Q: A tyrosine on one helix of the target, Bacillus cereus ribosomal protein uL11B/uL11C, has a nanobody's CDR3 loop gathered around it.

The target is: MAKKVLKVVKIQLPAGKANPAPPVGTVLGPTGVNIMMVCKEYNALTQGQAGMIIPAEITIYEDRSFSMKIKTAPVAELLKREAGISKGSGEPNKSKIGSITEEKLREIAEYKFPDMNAASVEAAMRTIEGTARSMGITVQK

The starting nanobody is: QLQLVESGGGLVQAGGSMRLSCAASRNVELYQLGWHRQAPGKQRELVAKILARQTWYADSVKGRFTISRDNTKNTVYLQMNSLKVEDTAVYYCAALDLQPFRYYWGQGTQVTVSS

How should I read this interface?

A: Nothing here is measured; the structures and all effects on binding are computed. Numbering runs sequentially along each chain, not by an antibody scheme. That tyrosine is target Tyr111, met by binder Leu96, Leu98 and Phe101. Every swap is in the binder.

Q: Ala52, in CDR2, touches target Leu45. Is the Ala52Val mutant a downgrade from the start?

A: No, a predicted upgrade, and it becomes the running best. Valine still meets Leu45, probably covering that hydrophobic side chain more fully. Binder Gln99 also gains a hydrogen bond to target Arg81.

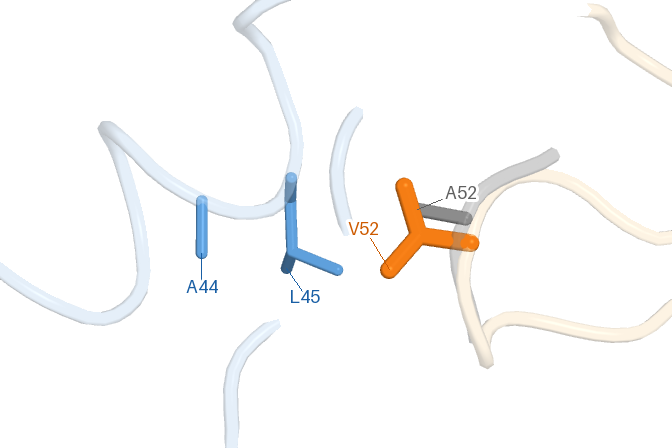
Ala52Val beside target Ala44 and Leu45, with the old side chain gray, the new one orange and target residues blue. Only one of the repeated predictions is pictured each time, with dashes for its possible hydrogen bonds; the discussion ignores those that don't recur across predictions.

Q: Gln54, in CDR2, lies against target Lys69 and Ile70, hydrogen-bonding to the latter's backbone. True or false: Gln54Tyr changes binding very little.

A: False; predicted binding deteriorates sharply. Tyrosine instead meets target Glu41, Leu45 and Met68, hydrogen-bonding to Glu41 and the Met68 backbone. These contacts apparently cannot replace glutamine's hold on the strand at Ile70.

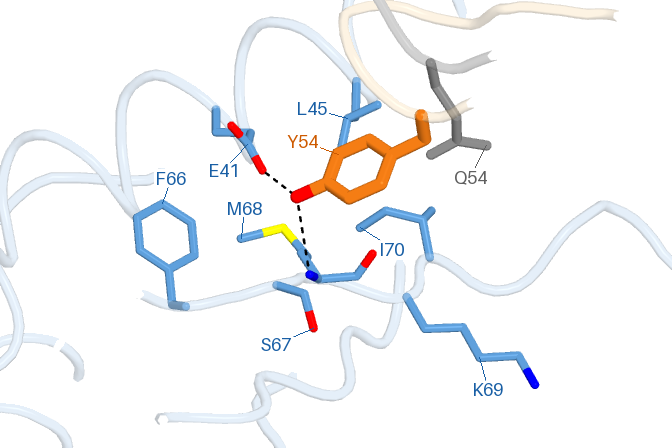
Gln54Tyr with target Glu41, Leu45, Met68, Lys69 and Ile70.

Q: Val52 rests on target Leu45. Does Val52Ile damage binding?

A: It does; modelled binding suffers badly. Isoleucine reaches target Ala44 as well, but the binder loses contacts elsewhere, including Gln99's new bond. The spot seems to have room for valine and little more.

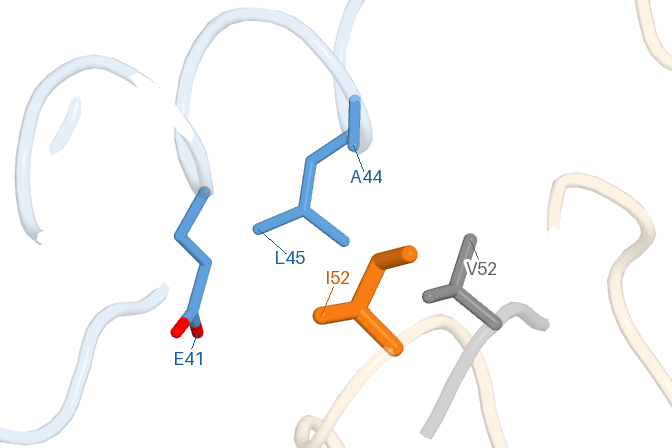
Val52Ile with target Glu41, Ala44 and Leu45.

Q: Phe101, in CDR3, nestles among target Leu78, Glu107, Ile108 and Tyr111, its backbone bonded to Lys104. Is Phe101Ser a step down from the running best?

A: Yes, a large predicted one. No reliable bound arrangement emerges, presumably because small, polar serine leaves a largely hydrophobic pocket empty.

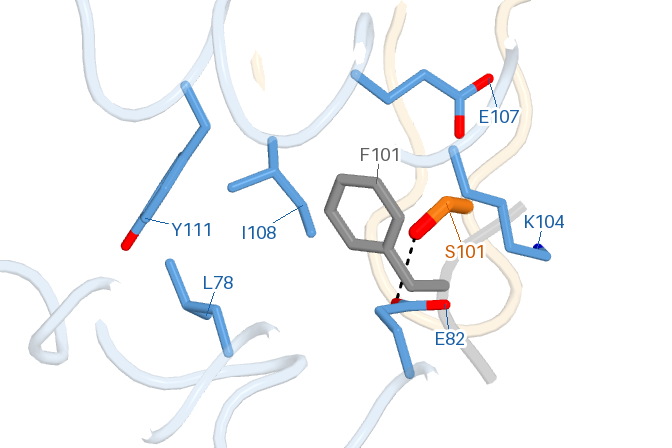
Phe101Ser with target Leu78, Glu107, Ile108 and Tyr111.

Q: Gln54 holds the backbone of target Ile70, while Leu98 in CDR3 touches target Gln49 and Tyr111. True or false: Gln54Ile with Leu98Ser makes little difference.

A: False; computed binding is far worse, and the binder cannot be placed with confidence. Isoleucine's side chain cannot hydrogen-bond and serine offers little packing, so either swap or both could be responsible.

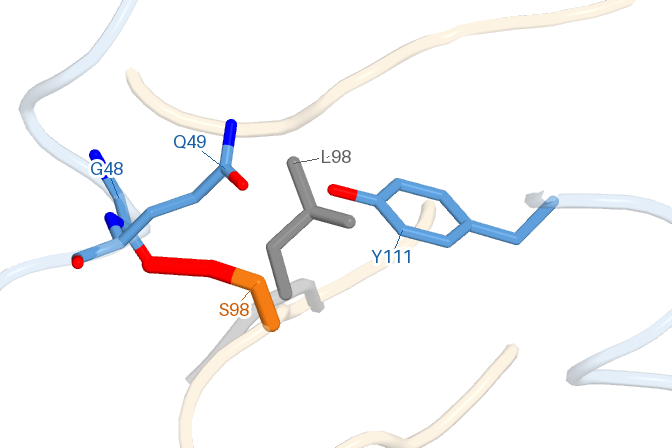
Leu98Ser with target Gly48, Gln49 and Tyr111.

Q: Trp56, in CDR2, leans on target Pro114. Assess whether Trp56Leu harms binding.

A: It doesn't; predicted binding is stable. Leucine also meets Pro114, suggesting that a smaller hydrophobic group suffices. The running best keeps tryptophan.

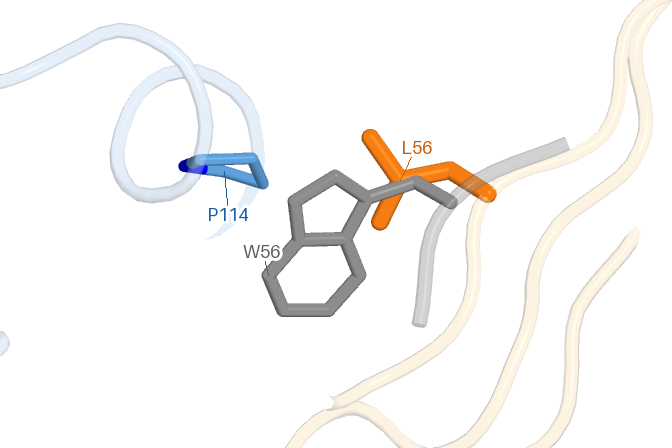
Trp56Leu with target Pro114.

Q: Gln54His replaces the glutamine lying against target Lys69 and Ile70. Should I consider that a downgrade?

A: Yes, a severe one in the predictions. Like tyrosine, histidine turns to target Glu41, Leu45 and Met68, bonding to Glu41. Both rings give up the Ile70 backbone bond, which is the likely cost.

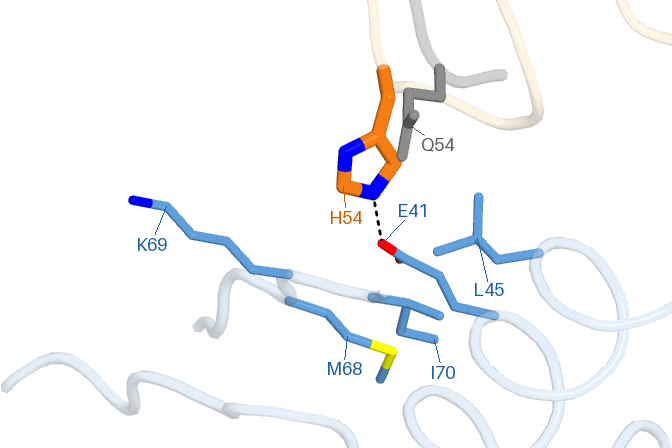
Gln54His with target Glu41, Leu45, Met68, Lys69 and Ile70.

Q: Phe101 occupies the pocket by target Leu78, Ile108 and Tyr111. True or false: Phe101Ile changes binding very little.

A: True, as modelled. Isoleucine loses Ile108 but keeps target Leu78, Glu107 and Tyr111, while binder Tyr103 gains contacts. Hydrophobic bulk seems to matter more than aromaticity. The running best retains phenylalanine.

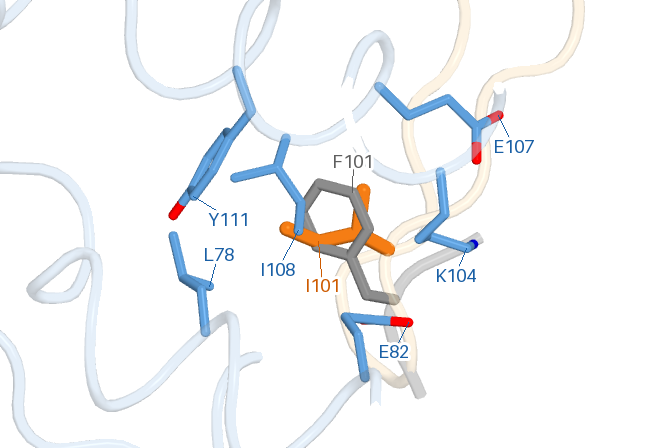
Phe101Ile with target Leu78, Glu107, Ile108 and Tyr111.

Q: Leu30, in CDR1, covers target Gln47 and Gly48, and Tyr103, in CDR3, touches target Glu107. Does Leu30Ser with Tyr103Lys hurt binding?

A: It does; binding is expected to suffer. Lysine forms a salt bridge with target Glu110, while serine only grazes Gly48. Lost packing may outweigh the new charge pair, but neither swap can be blamed alone.

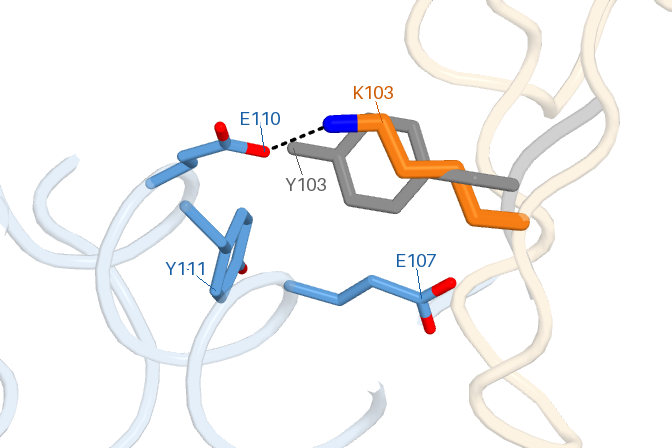
Tyr103Lys with target Glu107, Glu110 and Tyr111.

Q: Tyr31, in CDR1, has no lasting target contact, and Leu98 meets target Gln49 and Tyr111. Is Tyr31Trp with Leu98Ile a downgrade?

A: No, a computed upgrade, and both swaps join the running best. Ile98 keeps those partners and adds target Met52, binder Gln32 now reaches Tyr111, and Trp31 still lacks a steady partner. Packing or loop shape may improve, though the credit cannot be divided between the swaps.

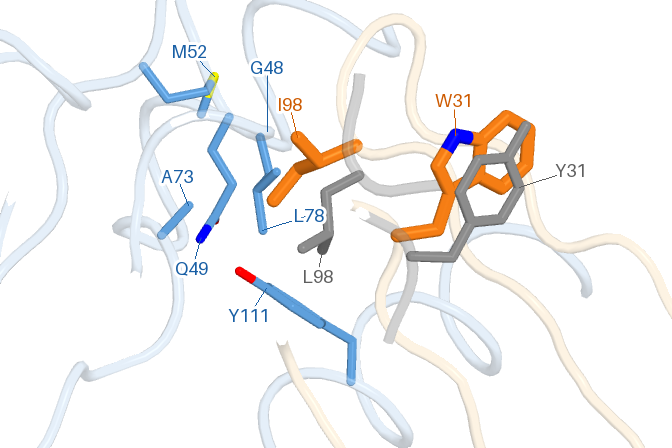
Leu98Ile and Tyr31Trp with target Gln49, Met52 and Tyr111.

Q: Ile98 now spans target Gln49, Met52 and Tyr111. True or false: Ile98Pro hardly affects binding.

A: False; predicted binding falls steeply. Proline keeps only Gln49. It probably offers too little hydrophobic reach, and its constrained backbone may distort CDR3.

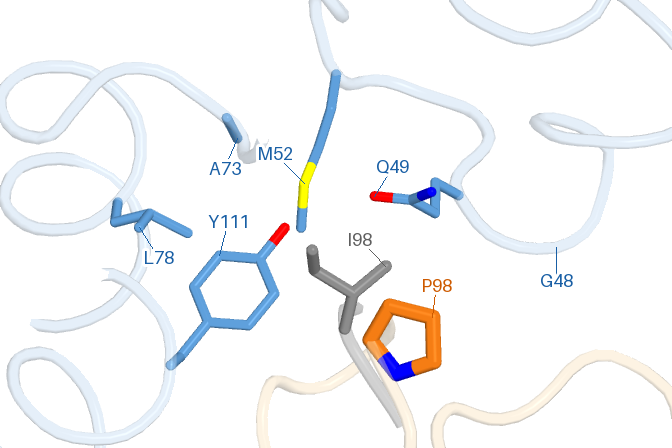
Ile98Pro with target Gln49, Met52 and Tyr111.

Q: Phe101 is surrounded by target Leu78, Glu82, Lys104, Glu107, Ile108 and Tyr111. Assess whether Phe101Tyr damages binding.

A: It does; modelled binding suffers greatly, with no trustworthy placement of the binder. Since isoleucine is tolerated and serine is not, the pocket probably needs a nonpolar occupant and cannot accommodate the added hydroxyl.

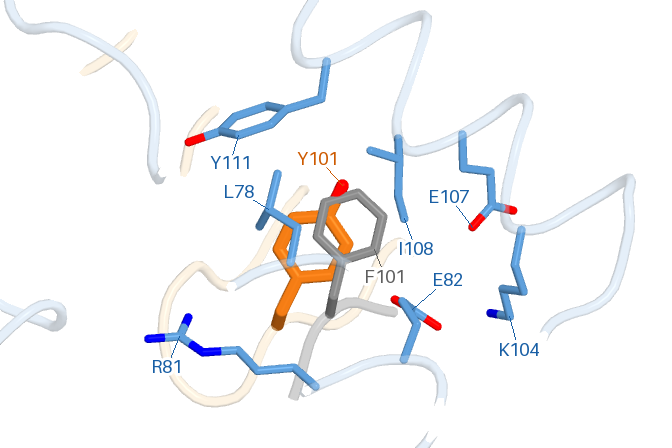
Phe101Tyr with target Leu78, Glu82, Ile108 and Tyr111.

Q: Leu51, in CDR2, just brushes target Leu45 and Gln49. Is Leu51Asp a step backward?

A: No, essentially a lateral move in the predictions, and leucine stays. Aspartate makes the same faint contacts, so the position is probably peripheral enough to tolerate a charge.

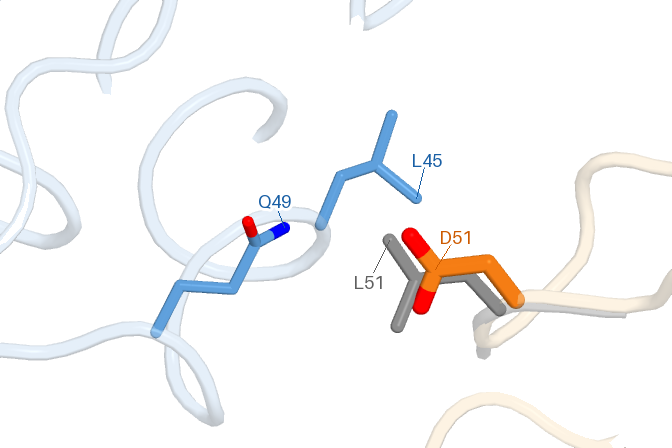
Leu51Asp with target Leu45 and Gln49.

Q: Leu30 lies over target Gln47 and Gly48. True or false: Leu30Lys leaves binding much the same.

A: True, as computed. Lysine touches both residues, its long carbon chain perhaps standing in for leucine. The swap is not carried forward.

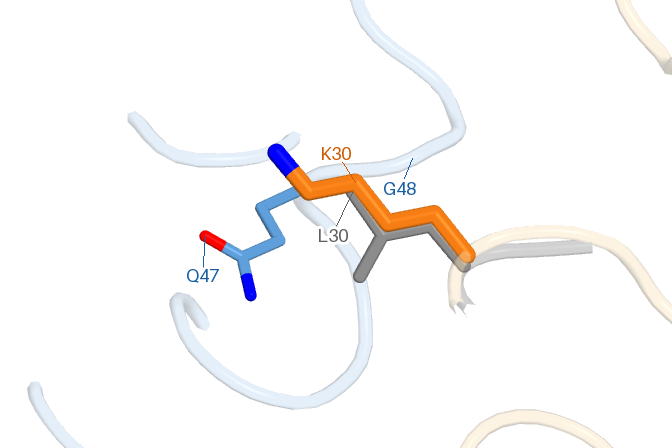
Leu30Lys with target Gln47 and Gly48.

Q: Gln32, in CDR1, sits against target Tyr111. Does Gln32Glu impair binding?

A: It doesn't; predicted binding improves, making this mutant the running best. Glutamate only skims Tyr111, so its own contacts don't explain the gain. The effect may be indirect: although some contacts lapse, binder Lys49 gains hydrogen bonds to the backbone of target Glu110 and Tyr111, and binder Leu46 reaches target Phe113.

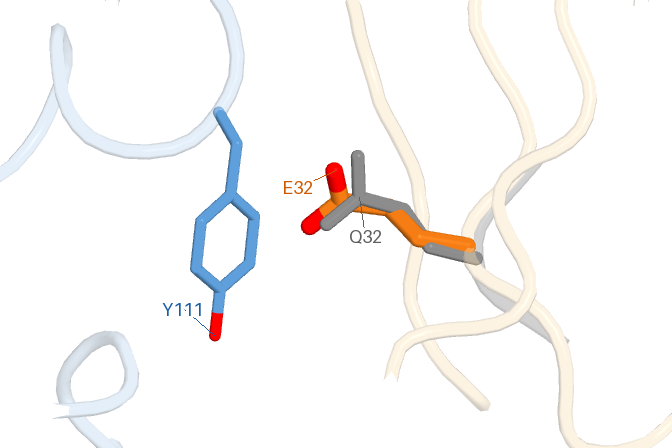
Gln32Glu with target Tyr111.

Q: Leu51 lightly touches target Leu45, Gln49 and Ile70. Is Leu51Trp a downgrade from the running best?

A: Yes, a predicted downgrade. Tryptophan hydrogen-bonds to the Leu45 backbone and presses on Gln49, gains that leave the decline unexplained. With aspartate tolerated here, bulk is a plausible cause.

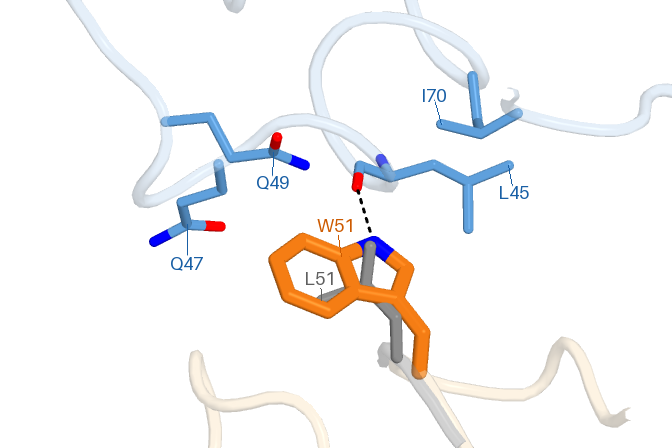
Leu51Trp with target Leu45, Gln47, Gln49 and Ile70.

Q: Which design is best overall?

A: The one carrying Tyr31Trp, Gln32Glu, Ala52Val and Leu98Ile. It is predicted to bind far better than the start, with a confidently modelled interface.

Its sequence is: QLQLVESGGGLVQAGGSMRLSCAASRNVELWELGWHRQAPGKQRELVAKILVRQTWYADSVKGRFTISRDNTKNTVYLQMNSLKVEDTAVYYCAALDIQPFRYYWGQGTQVTVSS

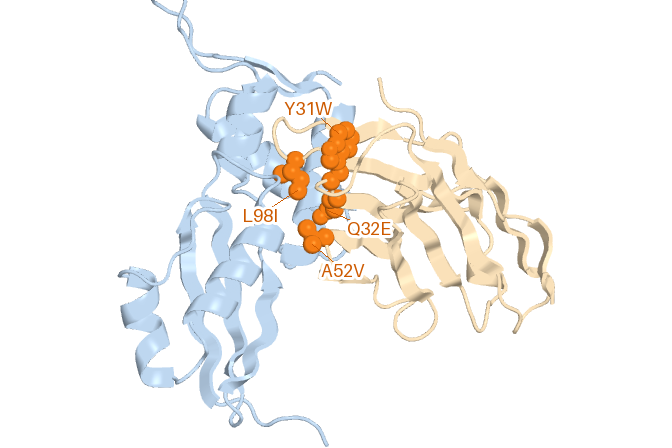
The whole final complex, with the target pale blue, the binder pale orange and side chains that differ from the start as orange spheres.

Q: What does this target want from a binder?

A: The predictions favor hydrophobic CDR3 side chains around target Tyr111: phenylalanine or isoleucine at binder position 101, and isoleucine at 98, whose benefit is seen only alongside Trp31. In CDR2 they favor valine at 52 against target Leu45, and glutamine at 54 to bond with the backbone of target Ile70. Glutamate is preferred at binder position 32, while 30, 51 and 56 allow some variation.

They disfavor serine or tyrosine at 101, proline at 98, isoleucine at 52, tyrosine or histidine at 54, tryptophan at 51, and Ser30 paired with Lys103. Above all, they argue against adding bulk that wins new contacts at the expense of well-fitted ones.